Interviewer: The target is acyl carrier protein from the FCB group, possibly just one domain of it: MTEPSQDRVRTGIRDAFRRIAPEVDLESIDPSANLREEADLDSVDALNLIVLLDENLGVEIPESDYDQITTLADMRRYLTARIPGG

The starting nanobody, numbered sequentially, is: QVQLVESGGGLVQAGGSLRLSCAASRRRVYIYSIAWFRQAPGKEREFVAKIEVVYGDTTYGDSVKGRFTISRDKGKNTVYLQMDSLKPEDTAVYYCAALDLLYLRSGNPVYGYWGQGTQVTVSS

Structure prediction before any mutation:
Amino acid sequence: MTEPSQDRVRTGIRDAFRRIAPEVDLESIDPSANLREEADLDSVDALNLIVLLDENLGVEIPESDYDQITTLADMRRYLTARIPGG
Amino acid sequence: QVQLVESGGGLVQAGGSLRLSCAASRRRVYIYSIAWFRQAPGKEREFVAKIEVVYGDTTYGDSVKGRFTISRDKGKNTVYLQMDSLKPEDTAVYYCAALDLLYLRSGNPVYGYWGQGTQVTVSS
């Protein structure tokens, strides 16, 4: 079970969004919906989010994987699988 | 930090097609967009097309709209420029360039990384 890792991922995402788009209520977003549309993110915001996820969680997302984080559900799954175990 | 290598240039007759490739390698750099520029002898460098890395949105110069298509290969960090309906006026050295996030944040969006270029020659 990786419940502490899931909590770290959820917190890391929340903190990043607080900085990029503080008006967004993540709890109200459909986790399977396209995040660009639901959170009204432009590509600068999206790239800054990726930087903050690396800072907050220690997970460097390569460009080849950007299409694997287009929804909250995908982003949570991607990060949970890659967060450092320690 | 970023290395860009163009390929696919050559000689083609007017009305023909070519596909250019830009292979990118990068370390500790977040790239916002990859673009193609071109420069004919005696002329200033001209913007051709760009693709934004995160969402894939594309932008084209007026002189190439409808004839050129920029695209990106998923998983290989390669950007392509498909050039159709080529004209002698398209003859130039074509350069791949990258705009990193730091320059974008500075409010001066200068492409800071450039390839060595590939020659495209369109004969009439």
């Amino acid at each position: 079970m990786t419940e502490p890792s899931q909590d770290r991922v959820r917190t890391g995402i929340r903190d990043a969004f607080r900085r990029i788009a503080p008006e967004v209520d993540l709890e109200s977003i459909d986790p399977s919906a396209n995040l660009r549309e639901e959170a009204d993110l432009d590509s600068v915001d999206a790239l800054n989010l990726i930087v903050l996820l690396d800072e907050n969680l220690g997970v460097e997302i390569p460009e080849s994987d950007y299409d694997q984080i287009t929804t909250l559900a995908d982003m949570r799954r991607y990060l949970t699988a890659r967060i450092p175990g320690g | 930090q970023v290395q860009l290598v163009e390929s696919g240039g050559g000689l083609v007759q007017a009305g023909g097609s070519l596909r250019l490739s830009c292979a990118a390698s990068r370390r500790r750099v977040y790239i916002y967009s990859i673009a193609w520029f071109r420069q004919a002898p005696g002329k200033e460098r001209e913007f051709v097309a760009k693709i934004e890395v995160v969402y894939g949105d594309t932008t084209y110069g007026d002189s190439v709209k409808g004839r050129f298509t920029i695209s990106r290969d998923k998983g290989k960090n390669t950007v392509y420029l498909q050039m159709d309906s080529l004209k002698p006026e398209d003859t130039a050295v074509y350069y791949c360039a990258a705009l990193d996030l730091l320059y974008l944040r500075s409010g001066n969006p200068v492409y800071g990384y450039w390839g060595q270029g590939t020659q495209v020659t369109v004969s009439s």

Designer: Every structure and binding outcome here comes from computation, not measurement.

Interviewer: The first mutant is p.Val53Thr, in the binder's CDR2, where valine touches target Glu63 and Tyr66. How does it affect the thermodynamic favourability of binding?

Designer: Predicted favourability goes up, and we keep the change. Threonine retains only the Glu63 contact, while binder Tyr30 loses target Leu47 and binder Leu104 loosens from target Val44. A hydroxyl may suit the nearby acid better than a methyl, though the contacts don't explain the gain.

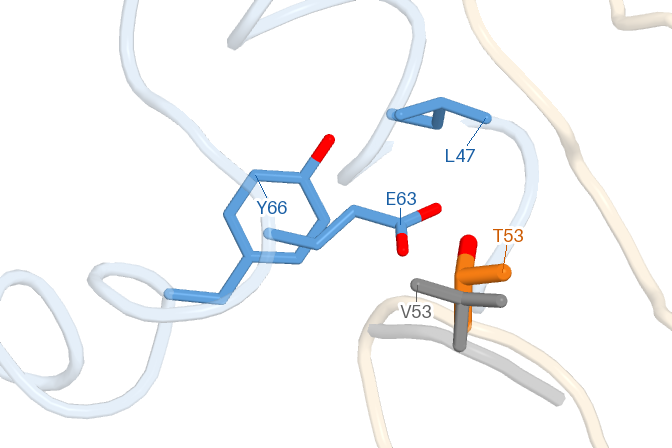
p.Val53Thr near target Leu47, Glu63 and Tyr66, with the old side chain gray, the new one orange and target residues blue. The close-ups each come from a single predicted structure, whose polar contacts are dashed; the description keeps to bonds found in a majority of the models.

Interviewer: Binder Asp57, in CDR2, forms a salt bridge with target Arg36. What happens to binding with p.Asp57Gln?

Designer: It likely drops sharply, and no reliable complex is predicted. Glutamine is longer and neutral, so losing the charge pair is the probable cause.

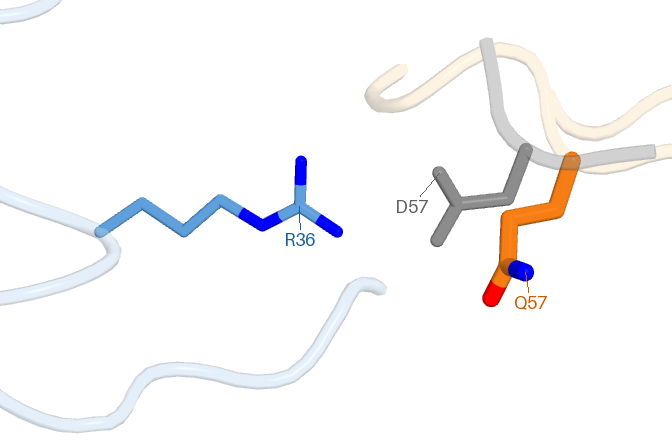
p.Asp57Gln beside target Arg36.

Interviewer: Binder Tyr30, in CDR1, touches target Val51 and hydrogen-bonds to target Asp54, while binder Thr53 meets target Glu63. Would p.Tyr30Arg + p.Thr53Val help or hurt?

Designer: Hurt badly, in the prediction, leaving the binder's placement uncertain. Valine at 53 allowed a complex in the starting design, so I suspect arginine, a poor substitute for a ring against a hydrophobic surface.

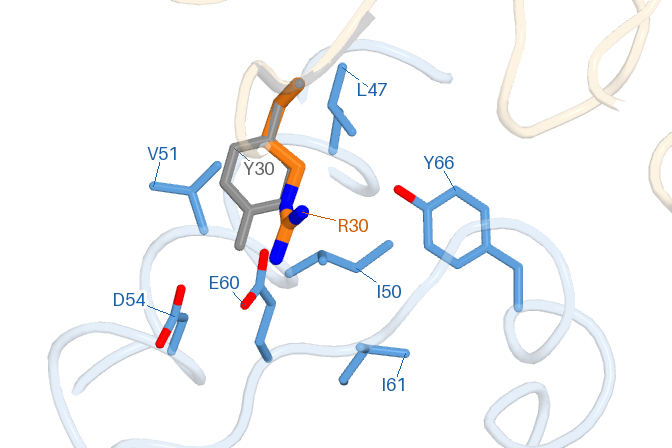
p.Tyr30Arg near target Leu47, Val51 and Asp54.

Interviewer: Besides those Tyr30 and Thr53 contacts, binder Glu52 in CDR2 hydrogen-bonds to target Ser43. True or false: p.Tyr30Ala + p.Glu52His + p.Thr53Glu binds less tightly than the best design so far.

Designer: True, it is predicted to bind far less tightly, with no convincing arrangement. Alanine removes the ring, histidine may lose the hydrogen bond, and glutamate may repel target Glu63. I can't separate those effects.

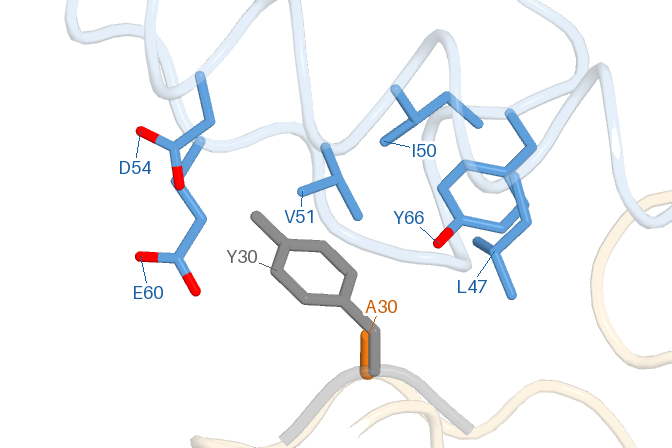
p.Tyr30Ala laid onto the earlier design's pose, near target Leu47, Val51 and Asp54.

Interviewer: In CDR1, Arg26 forms a salt bridge with target Glu63, Tyr30 holds target Val51 and Asp54, and Tyr32 hydrogen-bonds to target Ser43 while touching Val44 and Leu47. Would p.Arg26Phe + p.Tyr30Glu + p.Tyr32Trp disrupt binding?

Designer: Yes, severely, and the prediction finds no dependable fit. A lost salt bridge, an acid near target Asp54 and extra bulk at 32 could each contribute.

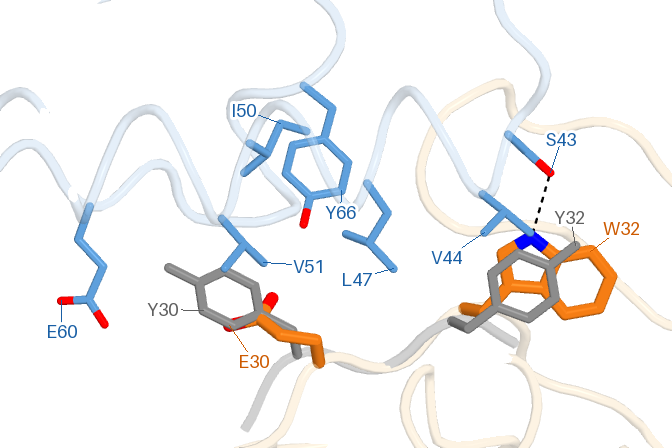
p.Tyr32Trp and p.Tyr30Glu near target Ser43, Val44, Leu47 and Val51.

Interviewer: Binder Tyr32 and Glu52 both hydrogen-bond to target Ser43. Tyr55, in CDR2, lies against target Arg36, Leu41, Asp42, Ser43 and Ala46 and hydrogen-bonds to Leu41's backbone. How does p.Tyr32Met + p.Glu52Thr + p.Tyr55Val affect favourability?

Designer: Computed favourability falls steeply, with no trustworthy complex. Together, the changes probably dismantle the hydrogen bonding around target Ser43.

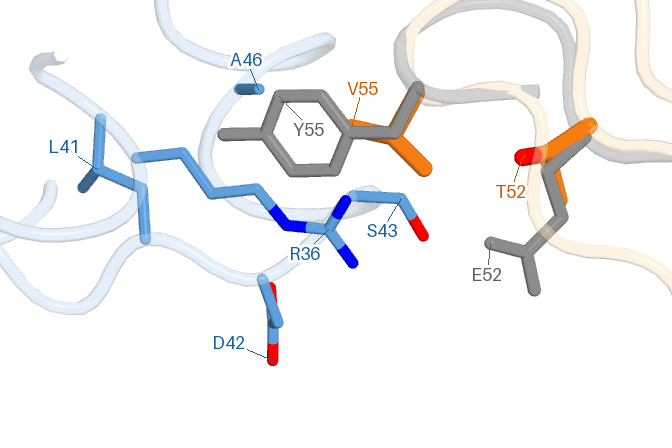
p.Tyr55Val and p.Glu52Thr laid onto the earlier design's pose, near target Arg36, Leu41 and Ser43.

Interviewer: What happens with p.Tyr55Gln alone, replacing that same ring and its backbone hydrogen bond?

Designer: Binding likely falls a long way, as the modelled binder finds no clear position. Glutamine can hydrogen-bond, but probably lacks tyrosine's reach and broad packing face.

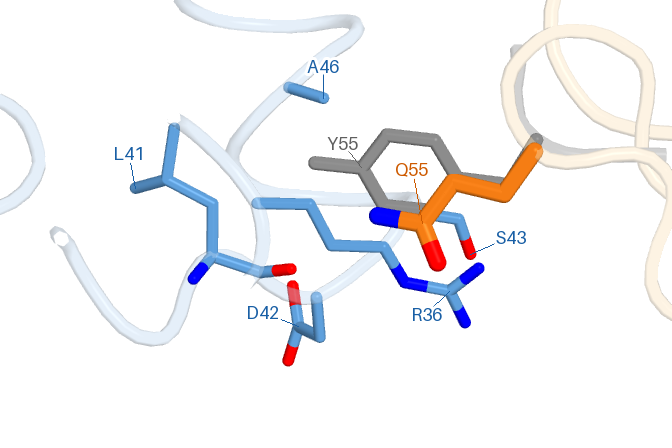
p.Tyr55Gln laid onto the earlier design's pose, near target Arg36, Leu41 and Asp42.

Interviewer: Binder Leu104, in CDR3, only grazes target Val44. Would p.Leu104Ile help or hurt?

Designer: It is predicted to help, and joins p.Val53Thr in the best design so far. Isoleucine rests properly against Val44, perhaps because it branches nearer the backbone. Binder Tyr30 also regains target Leu47, and framework Lys76 reaches target Glu63 and Ser64.

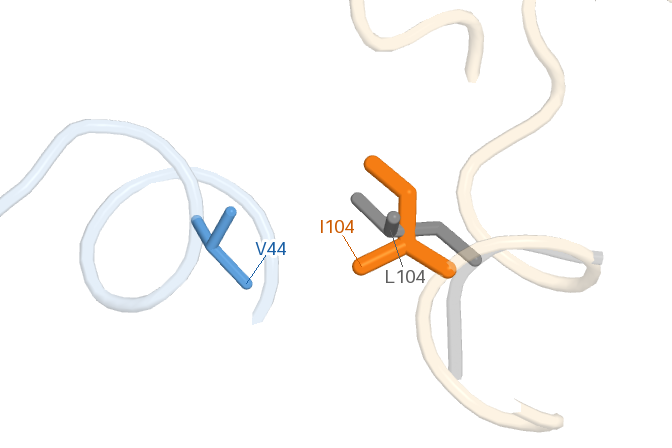
p.Leu104Ile beside target Val44.

Interviewer: Binder Tyr32 hydrogen-bonds to target Ser43 and touches Val44 and Leu47; Leu101, in CDR3, also touches Leu47. True or false: p.Tyr32His + p.Leu101Ile binds less tightly than the best design so far.

Designer: False, predicted binding is tighter, and both changes carry forward. Histidine keeps the hydrogen bond and Val44 but gives up Leu47, while isoleucine covers Leu47 and adds Asn48. Binder Lys76 loses its contacts, and binder Arg105 its hydrogen bond to Asn48. The pair may fit this helix better, but neither earns individual credit.

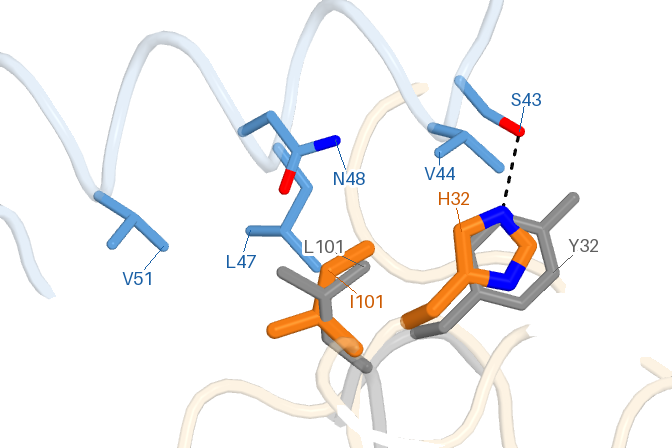
p.Tyr32His and p.Leu101Ile near target Ser43, Val44, Leu47 and Asn48.

Interviewer: So Arg105, in CDR3, now has no stable target contact. Would p.Arg105Leu disrupt binding?

Designer: Yes, predicted binding suffers greatly, and no reliable complex emerges. The contacts don't explain why.

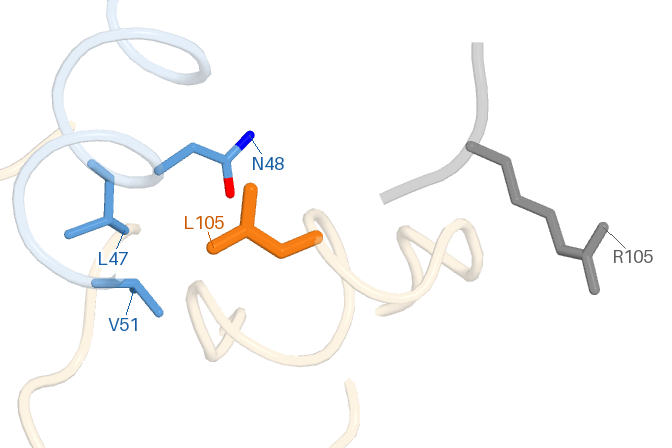
p.Arg105Leu laid onto the earlier design's pose, near target Leu47, Asn48 and Val51.

Interviewer: Binder Ile104 sits against target Val44. How does p.Ile104Leu affect favourability?

Designer: It goes down in the prediction, so isoleucine stays. Leucine again only brushes Val44, supporting the idea that shape matters here, beyond hydrophobicity.

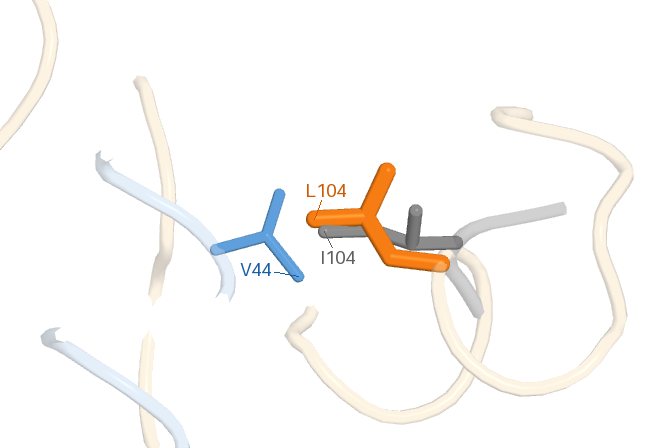
p.Ile104Leu beside target Val44.

Interviewer: Binder Arg26 touches and pairs with target Glu63, Ile104 meets target Val44, and Arg105 has no regular partner. What happens with p.Arg26Lys + p.Ile104Leu + p.Arg105Leu?

Designer: Binding likely plunges, with no settled placement. Both leucine changes are unfavourable separately, so this says little about the lysine.

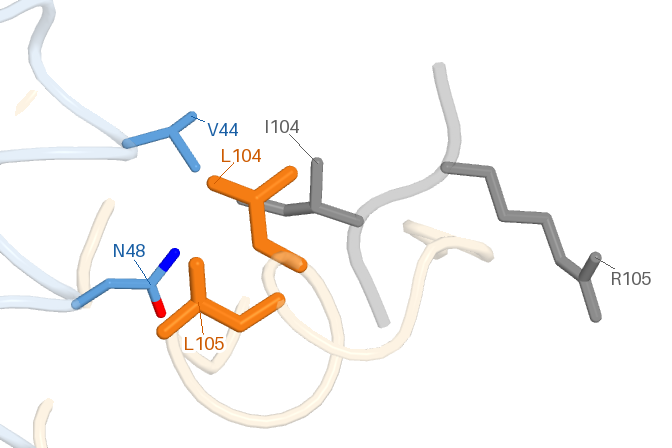
p.Arg105Leu and p.Ile104Leu laid onto the earlier design's pose, near target Val44 and Asn48.

Interviewer: Binder Tyr30 now lies across target Leu47, Ile50 and Val51 and hydrogen-bonds to Asp54. Would p.Tyr30Asn help or hurt?

Designer: Hurt a great deal, by prediction. Asparagine merely skims Leu47 and Val51, losing Ile50 and the hydrogen bond. It seems too short and polar for a site where tyrosine both covers a hydrophobic patch and reaches the acid beyond.

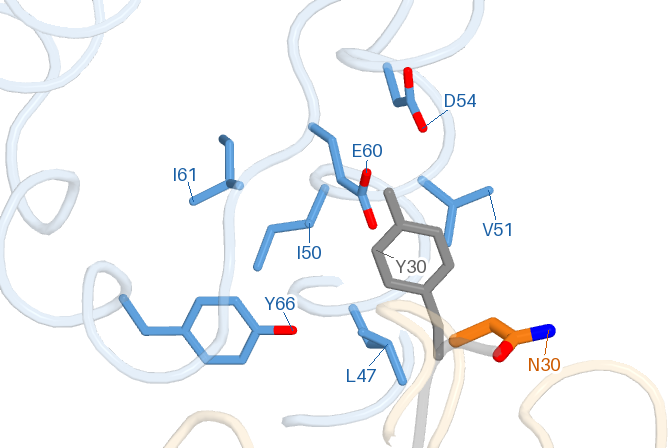
p.Tyr30Asn near target Leu47, Ile50, Val51 and Asp54.

Interviewer: Binder Tyr55 still touches target Arg36, Asp42, Ser43 and Ala46 and bonds to Leu41's backbone. True or false: in this background, p.Tyr55Gln binds less tightly than the best design so far.

Designer: True, predicted binding is far weaker, again without a credible complex. The gains elsewhere apparently can't replace this ring.

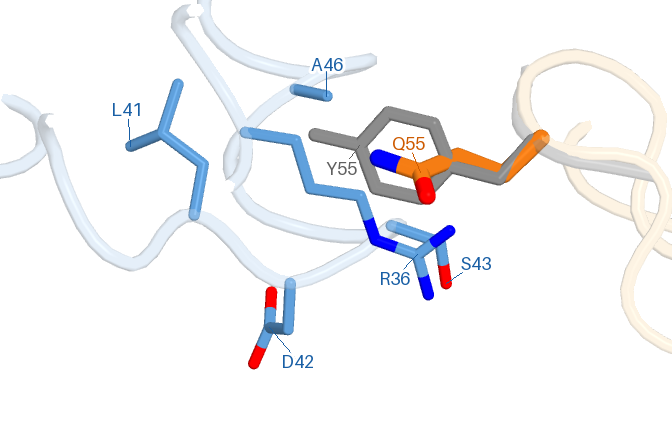
p.Tyr55Gln laid onto the earlier design's pose, near target Leu41, Ser43 and Ala46.

Interviewer: Binder Tyr30 and Tyr55 hold those same contacts, and His32 hydrogen-bonds to target Ser43 and touches Val44. Would p.Tyr30Gln + p.His32Asp + p.Tyr55Glu disrupt binding?

Designer: Yes, drastically, and the predicted docking becomes uncertain. Three rings disappear and two acids arrive against an acidic target, so lost packing and repulsion may both contribute.

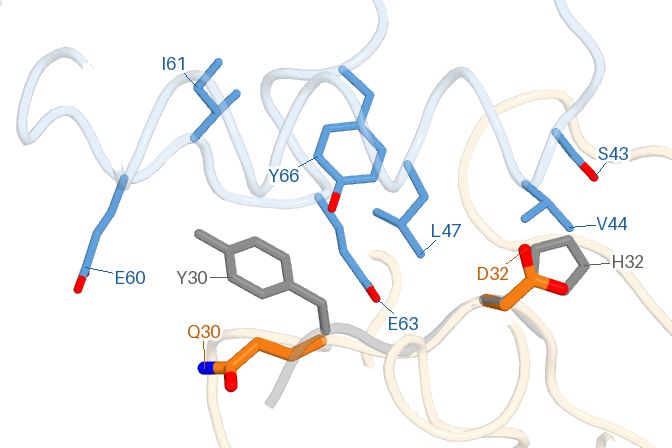
p.Tyr30Gln and p.His32Asp laid onto the earlier design's pose, near target Ser43, Val44 and Leu47.

Interviewer: Neither Arg28 in CDR1 nor Ser106 in CDR3 consistently touches the target. How does p.Arg28Gly + p.Ser106Arg affect favourability?

Designer: Predicted favourability goes down, so neither is kept. The new residues make no lasting contact either, although binder Tyr30 now also leans on target Asp54. Glycine might loosen CDR1, but the contacts offer no explanation.

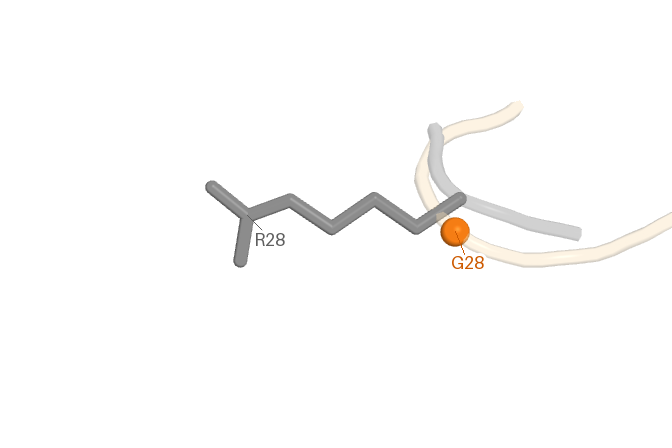
p.Arg28Gly, with no target residue close enough to draw.

Interviewer: Binder Arg26 has its salt bridge with target Glu63, while Leu102 and Arg105 in CDR3 have no stable target contacts. What happens with p.Arg26Lys + p.Leu102Glu + p.Arg105Leu?

Designer: Binding likely goes up, and we keep all three. Lysine preserves the salt bridge, Leu105 touches target Asn48, and Glu102 makes no steady contact. Since p.Arg105Leu fares so poorly in the earlier mutants, its effect seems to depend on its companions. Glu102 might alter the loop's shape, but it is never tested alone.

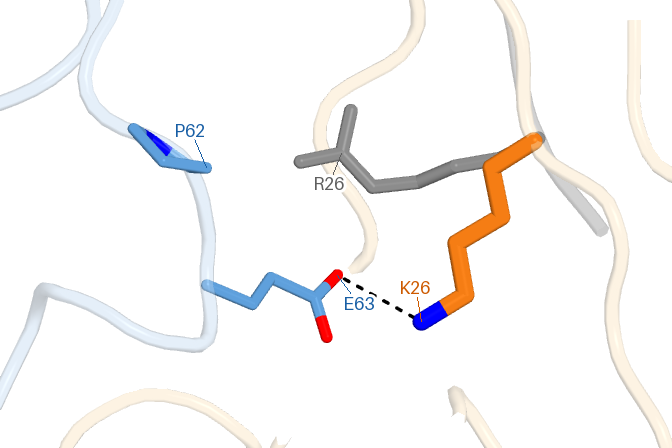
p.Arg26Lys beside target Pro62 and Glu63.

Interviewer: Which design is best overall?

Designer: That one, with a confidently modelled interface and far better predicted binding than the start. It carries p.Arg26Lys + p.Tyr32His + p.Val53Thr + p.Leu101Ile + p.Leu102Glu + p.Leu104Ile + p.Arg105Leu.

Its sequence is: QVQLVESGGGLVQAGGSLRLSCAASKRRVYIHSIAWFRQAPGKEREFVAKIETVYGDTTYGDSVKGRFTISRDKGKNTVYLQMDSLKPEDTAVYYCAALDIEYILSGNPVYGYWGQGTQVTVSS

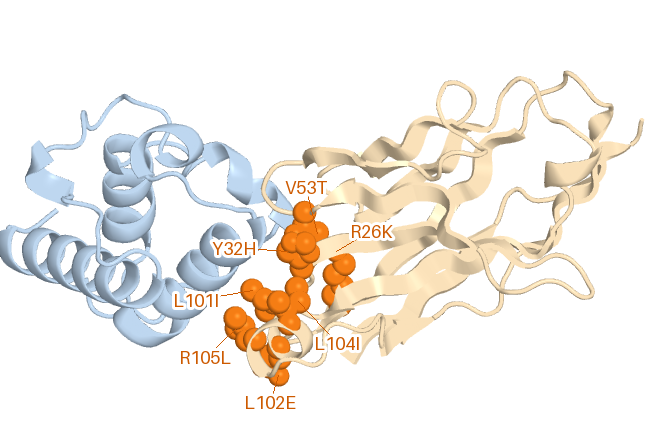
The final complex, with the target pale blue, the binder pale orange and side chains that differ from the start as orange spheres.

Interviewer: What does this target want from a binder?

Designer: The predictions favor two tyrosines: binder Tyr30 over target Leu47, Ile50 and Val51, with a hydrogen bond to Asp54, and binder Tyr55 bonding to target Leu41's backbone. Between them, binder His32 and Glu52 hydrogen-bond to target Ser43.

They also favor well-fitted aliphatic side chains along that helix, especially binder Ile104 against target Val44. Binder Ile101 covers target Leu47 and Asn48, and binder Val54, never varied, meets target Ala46, Leu47 and Tyr66.

Complementary charges surround this core. Binder Asp57 pairs with target Arg36, binder Lys26 and framework Arg72 with target Glu63, and framework Lys74 with target Asp67. Beside Glu63, threonine is preferred to valine at binder position 53.

The predictions argue against replacing either tyrosine with a small or polar side chain, neutralizing Asp57, or assuming that a residue without target contacts is free to change. They favor leucine at 105 only in combination, alongside Lys26, Glu102 and Ile104.